Side chains at the interface of a minibinder and YjhB

The target was YjhB, an ADP-ribose pyrophosphatase of the NUDIX family. The site on it comprised a short helix, a strand, the loop between them and a neighbouring loop from earlier in the chain.

Target sequence: MNRQDDLAAEGEPEKEFNPGIASRLPRKTTAGGALIRDEAGRILFLDPTYKPTLDIPGGMAEYDESPYDACCRELQEELGLELPVGDLLVVDWVPALGVWNDALAFVFDGGVLTPATIARLHIDPGEARGAEFLTLDQARPRLRPSLARRLTLALNALTAGHPLYADFGRQPAE

Starting minibinder, 69 residues: MISLKELVDMYPDAKSVKIYDIDAGKLKMYNPDEDLDIDDIELKEEDDNGIIYFEIFVNGKETILIIRR

The predicted pose of the binder on its target:
């Protein structure tokens, strides 16, 4: 943990080039989630009590929190274990929708869990009914379409060995 | 084979039962004090390629862990 040493090494913070500009710039939310698999390659989904669609474990970053740290914190909160979070797989820009501002969704490699580790997961029954390991095809009817596209790219990134960028779950036109 | 009710009765301090079904890929949690369908859950014998494995979560004494096929 050398963040404070790194901050000190930056020297005096840059001043605003226009008074108040820092508070006027648009802000995006960020979120970090993990692509966790079982030994058969199925993806871990949570079945939230408060909505009909599945999610992967993860959540929004808090103030001054990186999406990686948010992912780690949310995994501990949602799964009850300190699970390792690996490399970035996808950064996905999500357009504004309803009351939500646009966002950057980060998907990290959550690794492969053994049956013994899976059985030790703790899911708060007030938040989710349980956990399911599903192939993407099995899960697709229960996912928001953008999440299904994002997870397709995450699996591709895992195979390719490098992260991918997406707009709303699609790579930019090329 | 032991029924889930018999197992739960042996550990009255357990606050939850976790069952991971490997083939279905489903982890479910039950509250033995509140879930009415817990008595209907059978721990099957291995004759249908089901493997029943369980342990008591040592660190929490709150949970019965079951892994089955």
């Amino acid at each position: 943990m050398n963040r404070q040493d790194d901050l000190a090494a930056e020297g005096e913070p840059e001043k605003e080039f226009n008074p108040g500009i820092a508070s006027r710039l648009p802000r995006k939310t960020t979120a970090g989630g993990a692509l966790i698999r079982d030994e058969a390659g199925r993806i871990l989904f949570l079945d939230p009590t408060y909505k009909p669609t599945l999610d992967i474990p993860g959540g929004m970053a808090e103030y001054d929190e990186s999406p990686y740290d948010a992912c780690c914190r949310e995994l501990q909160e949602e799964l009850g274990l300190e699970l390792p979070v690996g490399d970035l797989l996808v950064v996905d820009w999500v357009p504004a929708l309803g009351v939500w501002n646009d966002a950057l969704a980060f998907v990290f490699d959550g690794g492969v869990l053994t049956p013994a580790t899976i059985a030790r997961l703790h899911i708060d029954p007030g938040e989710a009914r349980g956990a399911e390991f599903l192939t993407l095809d099995q899960a697709r009817p229960r996912l928001r379409p953008s999440l299904a596209r994002r997870l397709t790219l995450a699996l591709n990134a895992l195979t390719a060995g490098h992260p991918l960028y997406a707009d709303f779950g699609r790579q930019p036109a090329e | 084979m032991i029924s889930l009710k018999e197992l739960v009765d042996m550990y009255p301090d357990a606050k939850s039962v976790k069952i991971y079904d490997i083939d279905a890929g489903k982890l479910k949690m039950y509250n033995p004090d509140e879930d009415l369908d817990i008595d209907d859950i059978e721990l099957k014998e291995e004759d249908d390629n089901g493997i029943i494995y369980f342990e008591i979560f040592v660190n929490g004494k709150e949970t019965i862990l079951i892994i089955r096929r």

All structures and outcomes described here were computed rather than measured, and remain unverified predictions.

In the starting design, the binder's second strand paired with the target's strand, with backbone hydrogen bonds from G25 to target F133 and from L27 to target A131. Binder Y20 lay against target P115, I118, A119 and F133, while the backbone of binder I22 and D23 hydrogen-bonded to target R42. Each mutant was made from, and compared with, the best design so far, called the working design.

The Y20L mutant was predicted to be a far worse binder than the starting design. It could not be placed reliably on the target, so its contacts were unknown. Leucine is hydrophobic but shorter than tyrosine, and probably could not span the surface between the target's helix and F133 as the ring had.

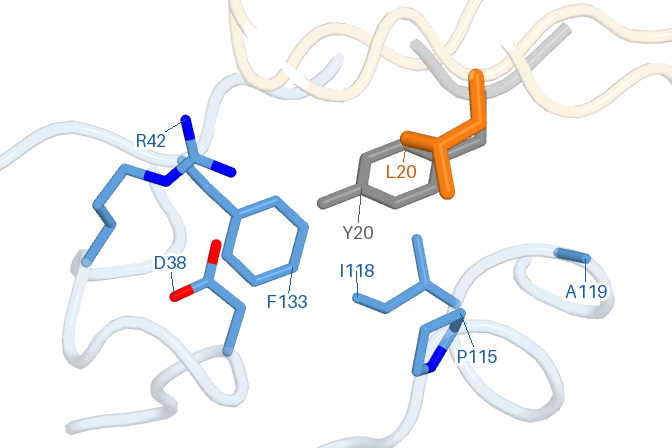
Y20L is shown near target P115, I118, A119 and F133, with the old side chain gray, the new one orange and target residues blue. Only one of the repeated predictions is pictured each time, with dashes for its possible hydrogen bonds; only those that persist from model to model count as bonds in the text.

K26E and L65E, made together, greatly worsened predicted binding and left the binding geometry uncertain. Binder K26 had rested against target E132, and L65 had grazed target A119 and R120. The first replacement may have set two negative charges side by side, and the second put a charge in a hydrophobic position. Either could have been responsible.

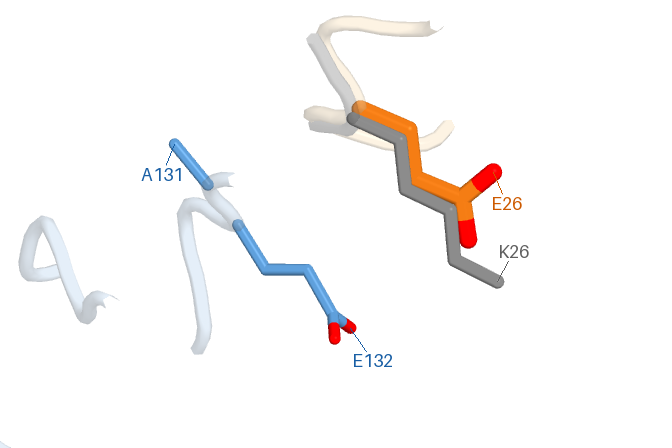
K26E is shown beside target A131 and E132.

The mutant carrying K18S and Y53L was predicted to perform far better, and it became the working design. Serine gave up the hydrogen bond from binder K18 to the backbone of target L121, while L53 packed against target A119, where the tyrosine had made no lasting contact. Elsewhere, binder E45 gained a salt bridge to target R120, I64 met target A119, and R68 hydrogen-bonded to the backbone of target R120. Smaller side chains may have let the sheet settle against the helix, but neither replacement was tested alone.

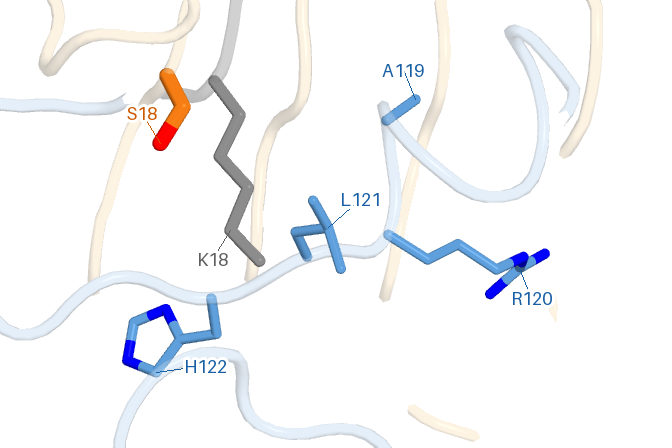
K18S is shown with target A119, R120, L121 and H122.

For I66T, the computed verdict was a much improved binder, and this replacement was also carried forward. Isoleucine had packed against target A119, whereas threonine hydrogen-bonded to that residue's backbone. Threonine keeps the branched shape that suits a strand and adds a hydroxyl, which plausibly satisfied an exposed carbonyl near the end of the helix. Binder Y20 also picked up packing against target P115 and A119, and I22 against P115, although L53 lost its contact with A119.

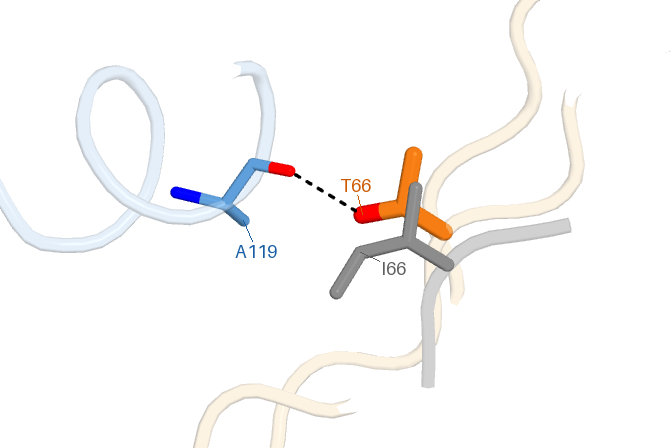
I66T is shown next to target A119.

Following R68Q, predicted affinity decreased relative to the working design. Binder R68 had hydrogen-bonded to the backbone of target R120 and L121 and leaned on H122, but glutamine made no persistent contact. Arginine's reach and multiple hydrogen-bond donors seemed to suit this stretch of backbone. Gains elsewhere, including a hydrogen bond from binder S18 to the backbone of target A119, did not compensate.

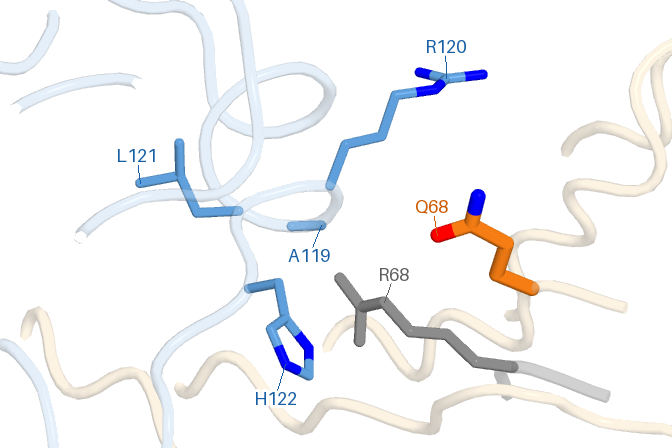
R68Q is shown with target A119, R120, L121 and H122.

Once G25Q was made, the modelled interaction was severely undermined. The backbone bond to target F133 survived, and glutamine added packing and a hydrogen bond with target R42. However, binder I22 lost its hold on target R42 and P115, and Y20 came away from target F133. A side chain here probably displaced its neighbours, so the new contacts cost more than they supplied.

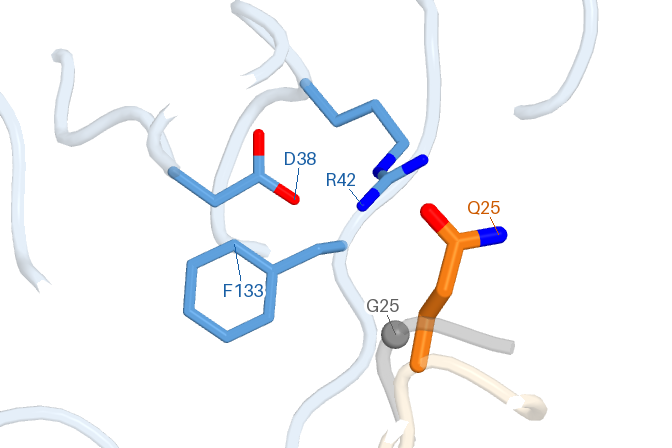
G25Q is shown among target D38, R42 and F133.

With D40E and L43K, the mutant was predicted to be a better binder than the working design, and both replacements were kept. Neither position, on the binder's third strand, touched the target consistently before or after. Binder Y20 lost its packing against target A119, and E45 its salt bridge to target R120. The contacts did not explain the improvement.

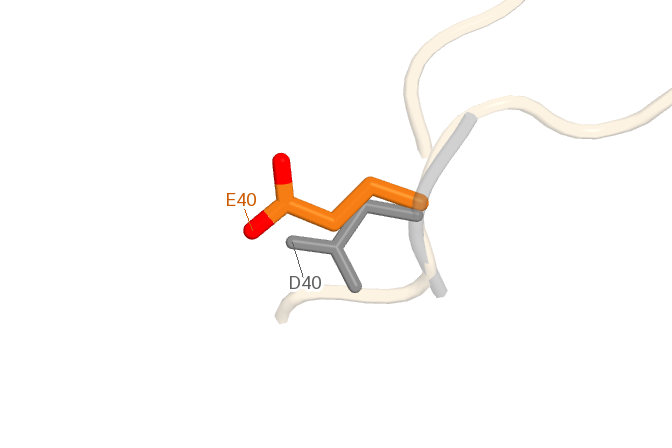
D40E is shown with no target residue close enough to draw.

The pair I22Y and G25D sharply worsened predicted binding, and no dependable arrangement of the complex emerged. Binder I22 had contacted target R42 and P115, and G25 had paired with target F133. A side chain at position 25 may again have been disruptive, but the bulkier tyrosine could also have fitted poorly.

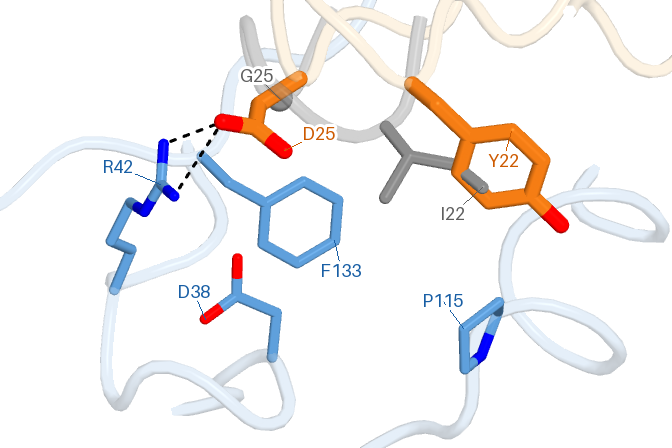
G25D and I22Y are shown with target D38, R42, P115 and F133.

The mutant with A24K and K26R performed about on par with the working design in the prediction, and was not adopted. Binder position 24 only brushed target R42 and F133 with either side chain. Arginine at position 26 touched target A131 and E132 lightly, where lysine had packed against E132. Keeping a positive charge near that glutamate may have been sufficient.

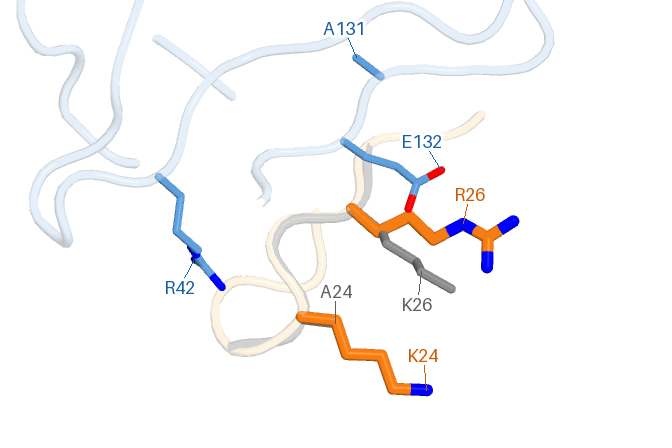
K26R and A24K are shown near target R42, A131 and E132.

For I22W with I64M, the computed verdict was a badly impaired binder. Tryptophan kept the backbone bond to target R42, and methionine still met target A119, but both positions lost their packing against target P115, as did binder Y20. Compact isoleucines apparently fitted around the proline ring better, though the two effects could not be separated. Added packing by binder L27 and M29 against target I123 did not make up the loss.

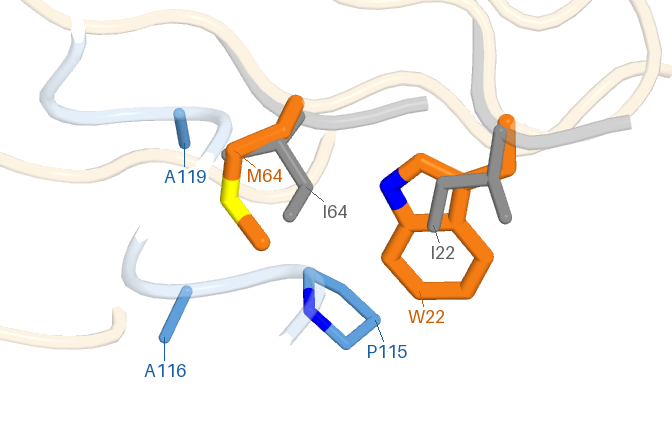
I64M and I22W are shown with target P115, A116 and A119.

After A24L and D47R, expected affinity fell below that of the working design. Leucine, like alanine, only skimmed target R42 and F133. Binder D47 had formed a salt bridge with target R120, and the replacement brought two positive charges together instead. Repulsion was the likelier cause, although D47R was not tested alone.

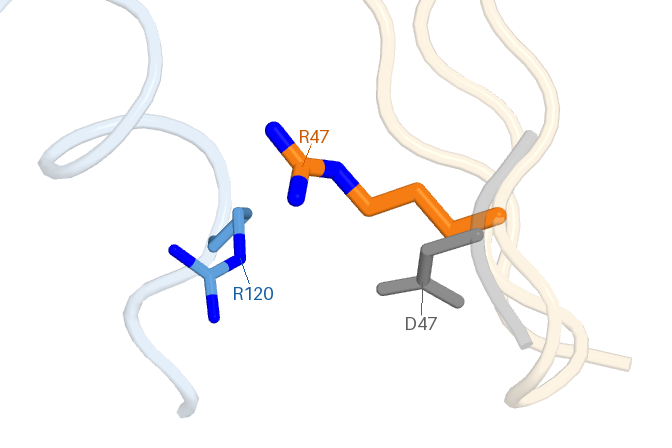
D47R is shown beside target R120.

When I64M was combined with R68M, the predicted interaction was greatly weakened. Binder M64 again retained target A119 but lost P115. M68 packed against target R120 and H122, but its side chain could not donate arginine's hydrogen bonds to the backbone. Both losses plausibly contributed, and the return of the salt bridge from binder E45 to target R120 did not offset them.

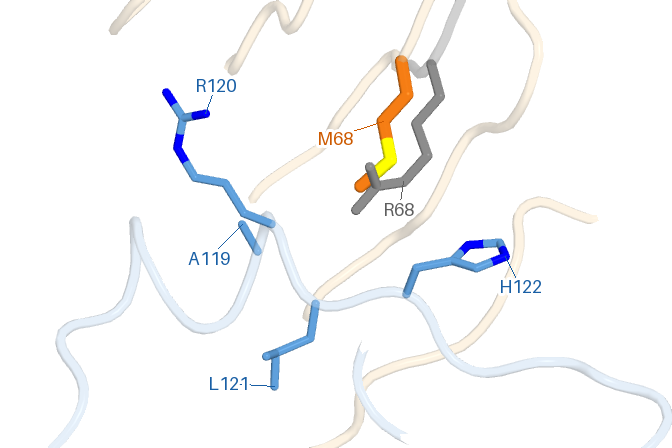
R68M is shown with target A119, R120, L121 and H122.

The mutant with S16D and N31D was predicted to be about as good a binder as the working design, which stayed unchanged. Binder D16 hydrogen-bonded to target H122, which serine had scarcely reached, while position 31 had no stable contact either way. A bond at the rim of an interface competes with water, which may be why this one brought no clear benefit.

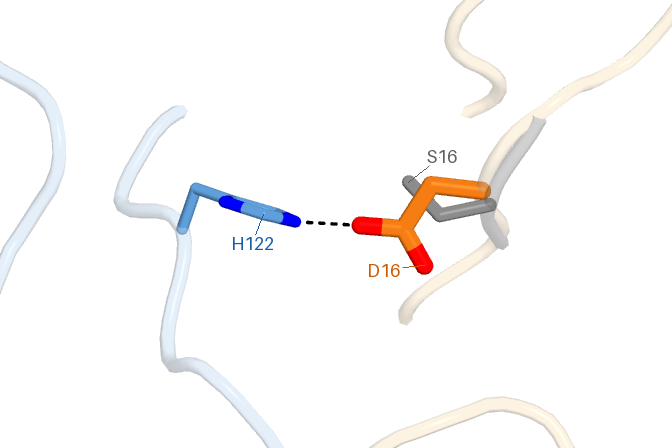
S16D is shown next to target H122.

S3T together with E62P left predicted binding essentially alone, and neither was kept. Neither binder position engaged the target steadily before or after. Proline often disrupts a strand, but it appeared to be tolerated at this point in the binder's fifth strand.

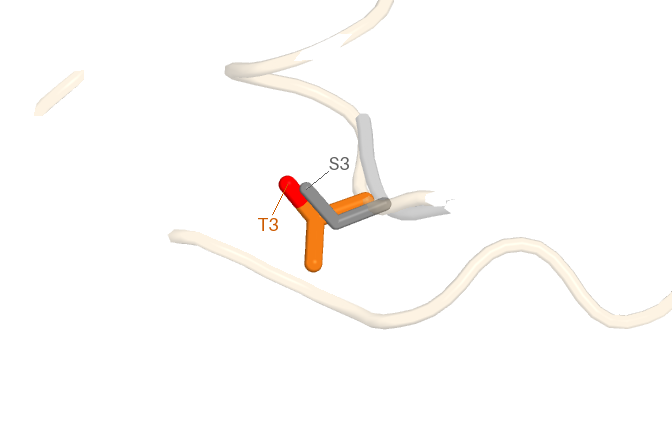
S3T is shown with no target residue near enough to draw.

The mutant with Y20F and R68S was predicted to perform far worse than the working design. Phenylalanine preserved the ring's packing against target P115, I118 and F133. Serine lost arginine's contacts with target R120, L121 and H122, and binder I22 slipped off target P115. The earlier R68Q result pointed to the missing arginine, but a role for the tyrosine hydroxyl could not be excluded.

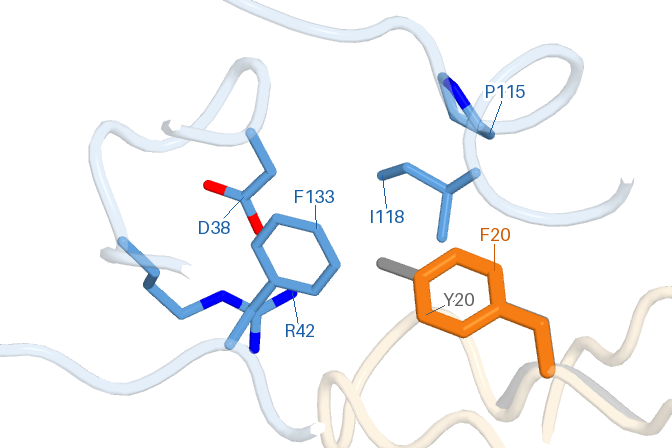
Y20F is shown with target D38, R42, P115, I118 and F133.

The best design overall carried K18S, D40E, L43K, Y53L and I66T. It was predicted to bind far better than the start, and its interface was modelled with confidence.

Its sequence: MISLKELVDMYPDAKSVSIYDIDAGKLKMYNPDEDLDIDEIEKKEEDDNGIILFEIFVNGKETILTIRR

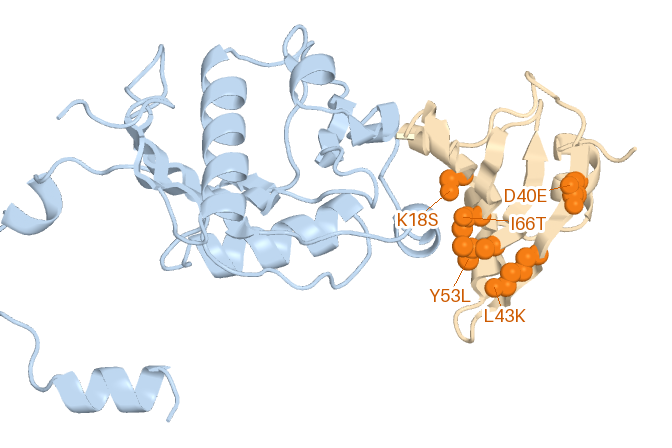
The whole final complex is shown with the target pale blue, the binder pale orange and side chains that differ from the start as orange spheres.

Against this target, the predictions favored a binder strand paired with target A131 and F133, with glycine at binder position 25 and the preceding loop's backbone available to target R42. Around target P115 and the rest of its helix, they favored an aromatic ring at binder position 20 and compact hydrophobic side chains at 22, 53 and 64, although those three were only changed alongside other replacements. The preferred polar partners were threonine at 66 for the backbone of target A119, arginine at 68 for the backbone of target R120 and L121, and probably an acid at 47 for the charge of R120.

The predictions argued against leucine at binder position 20, adding a side chain at 25 and removing the arginine at 68. Less certainly, they disfavored large rings at 22, methionine at 64, and like charges facing target E132 or R120.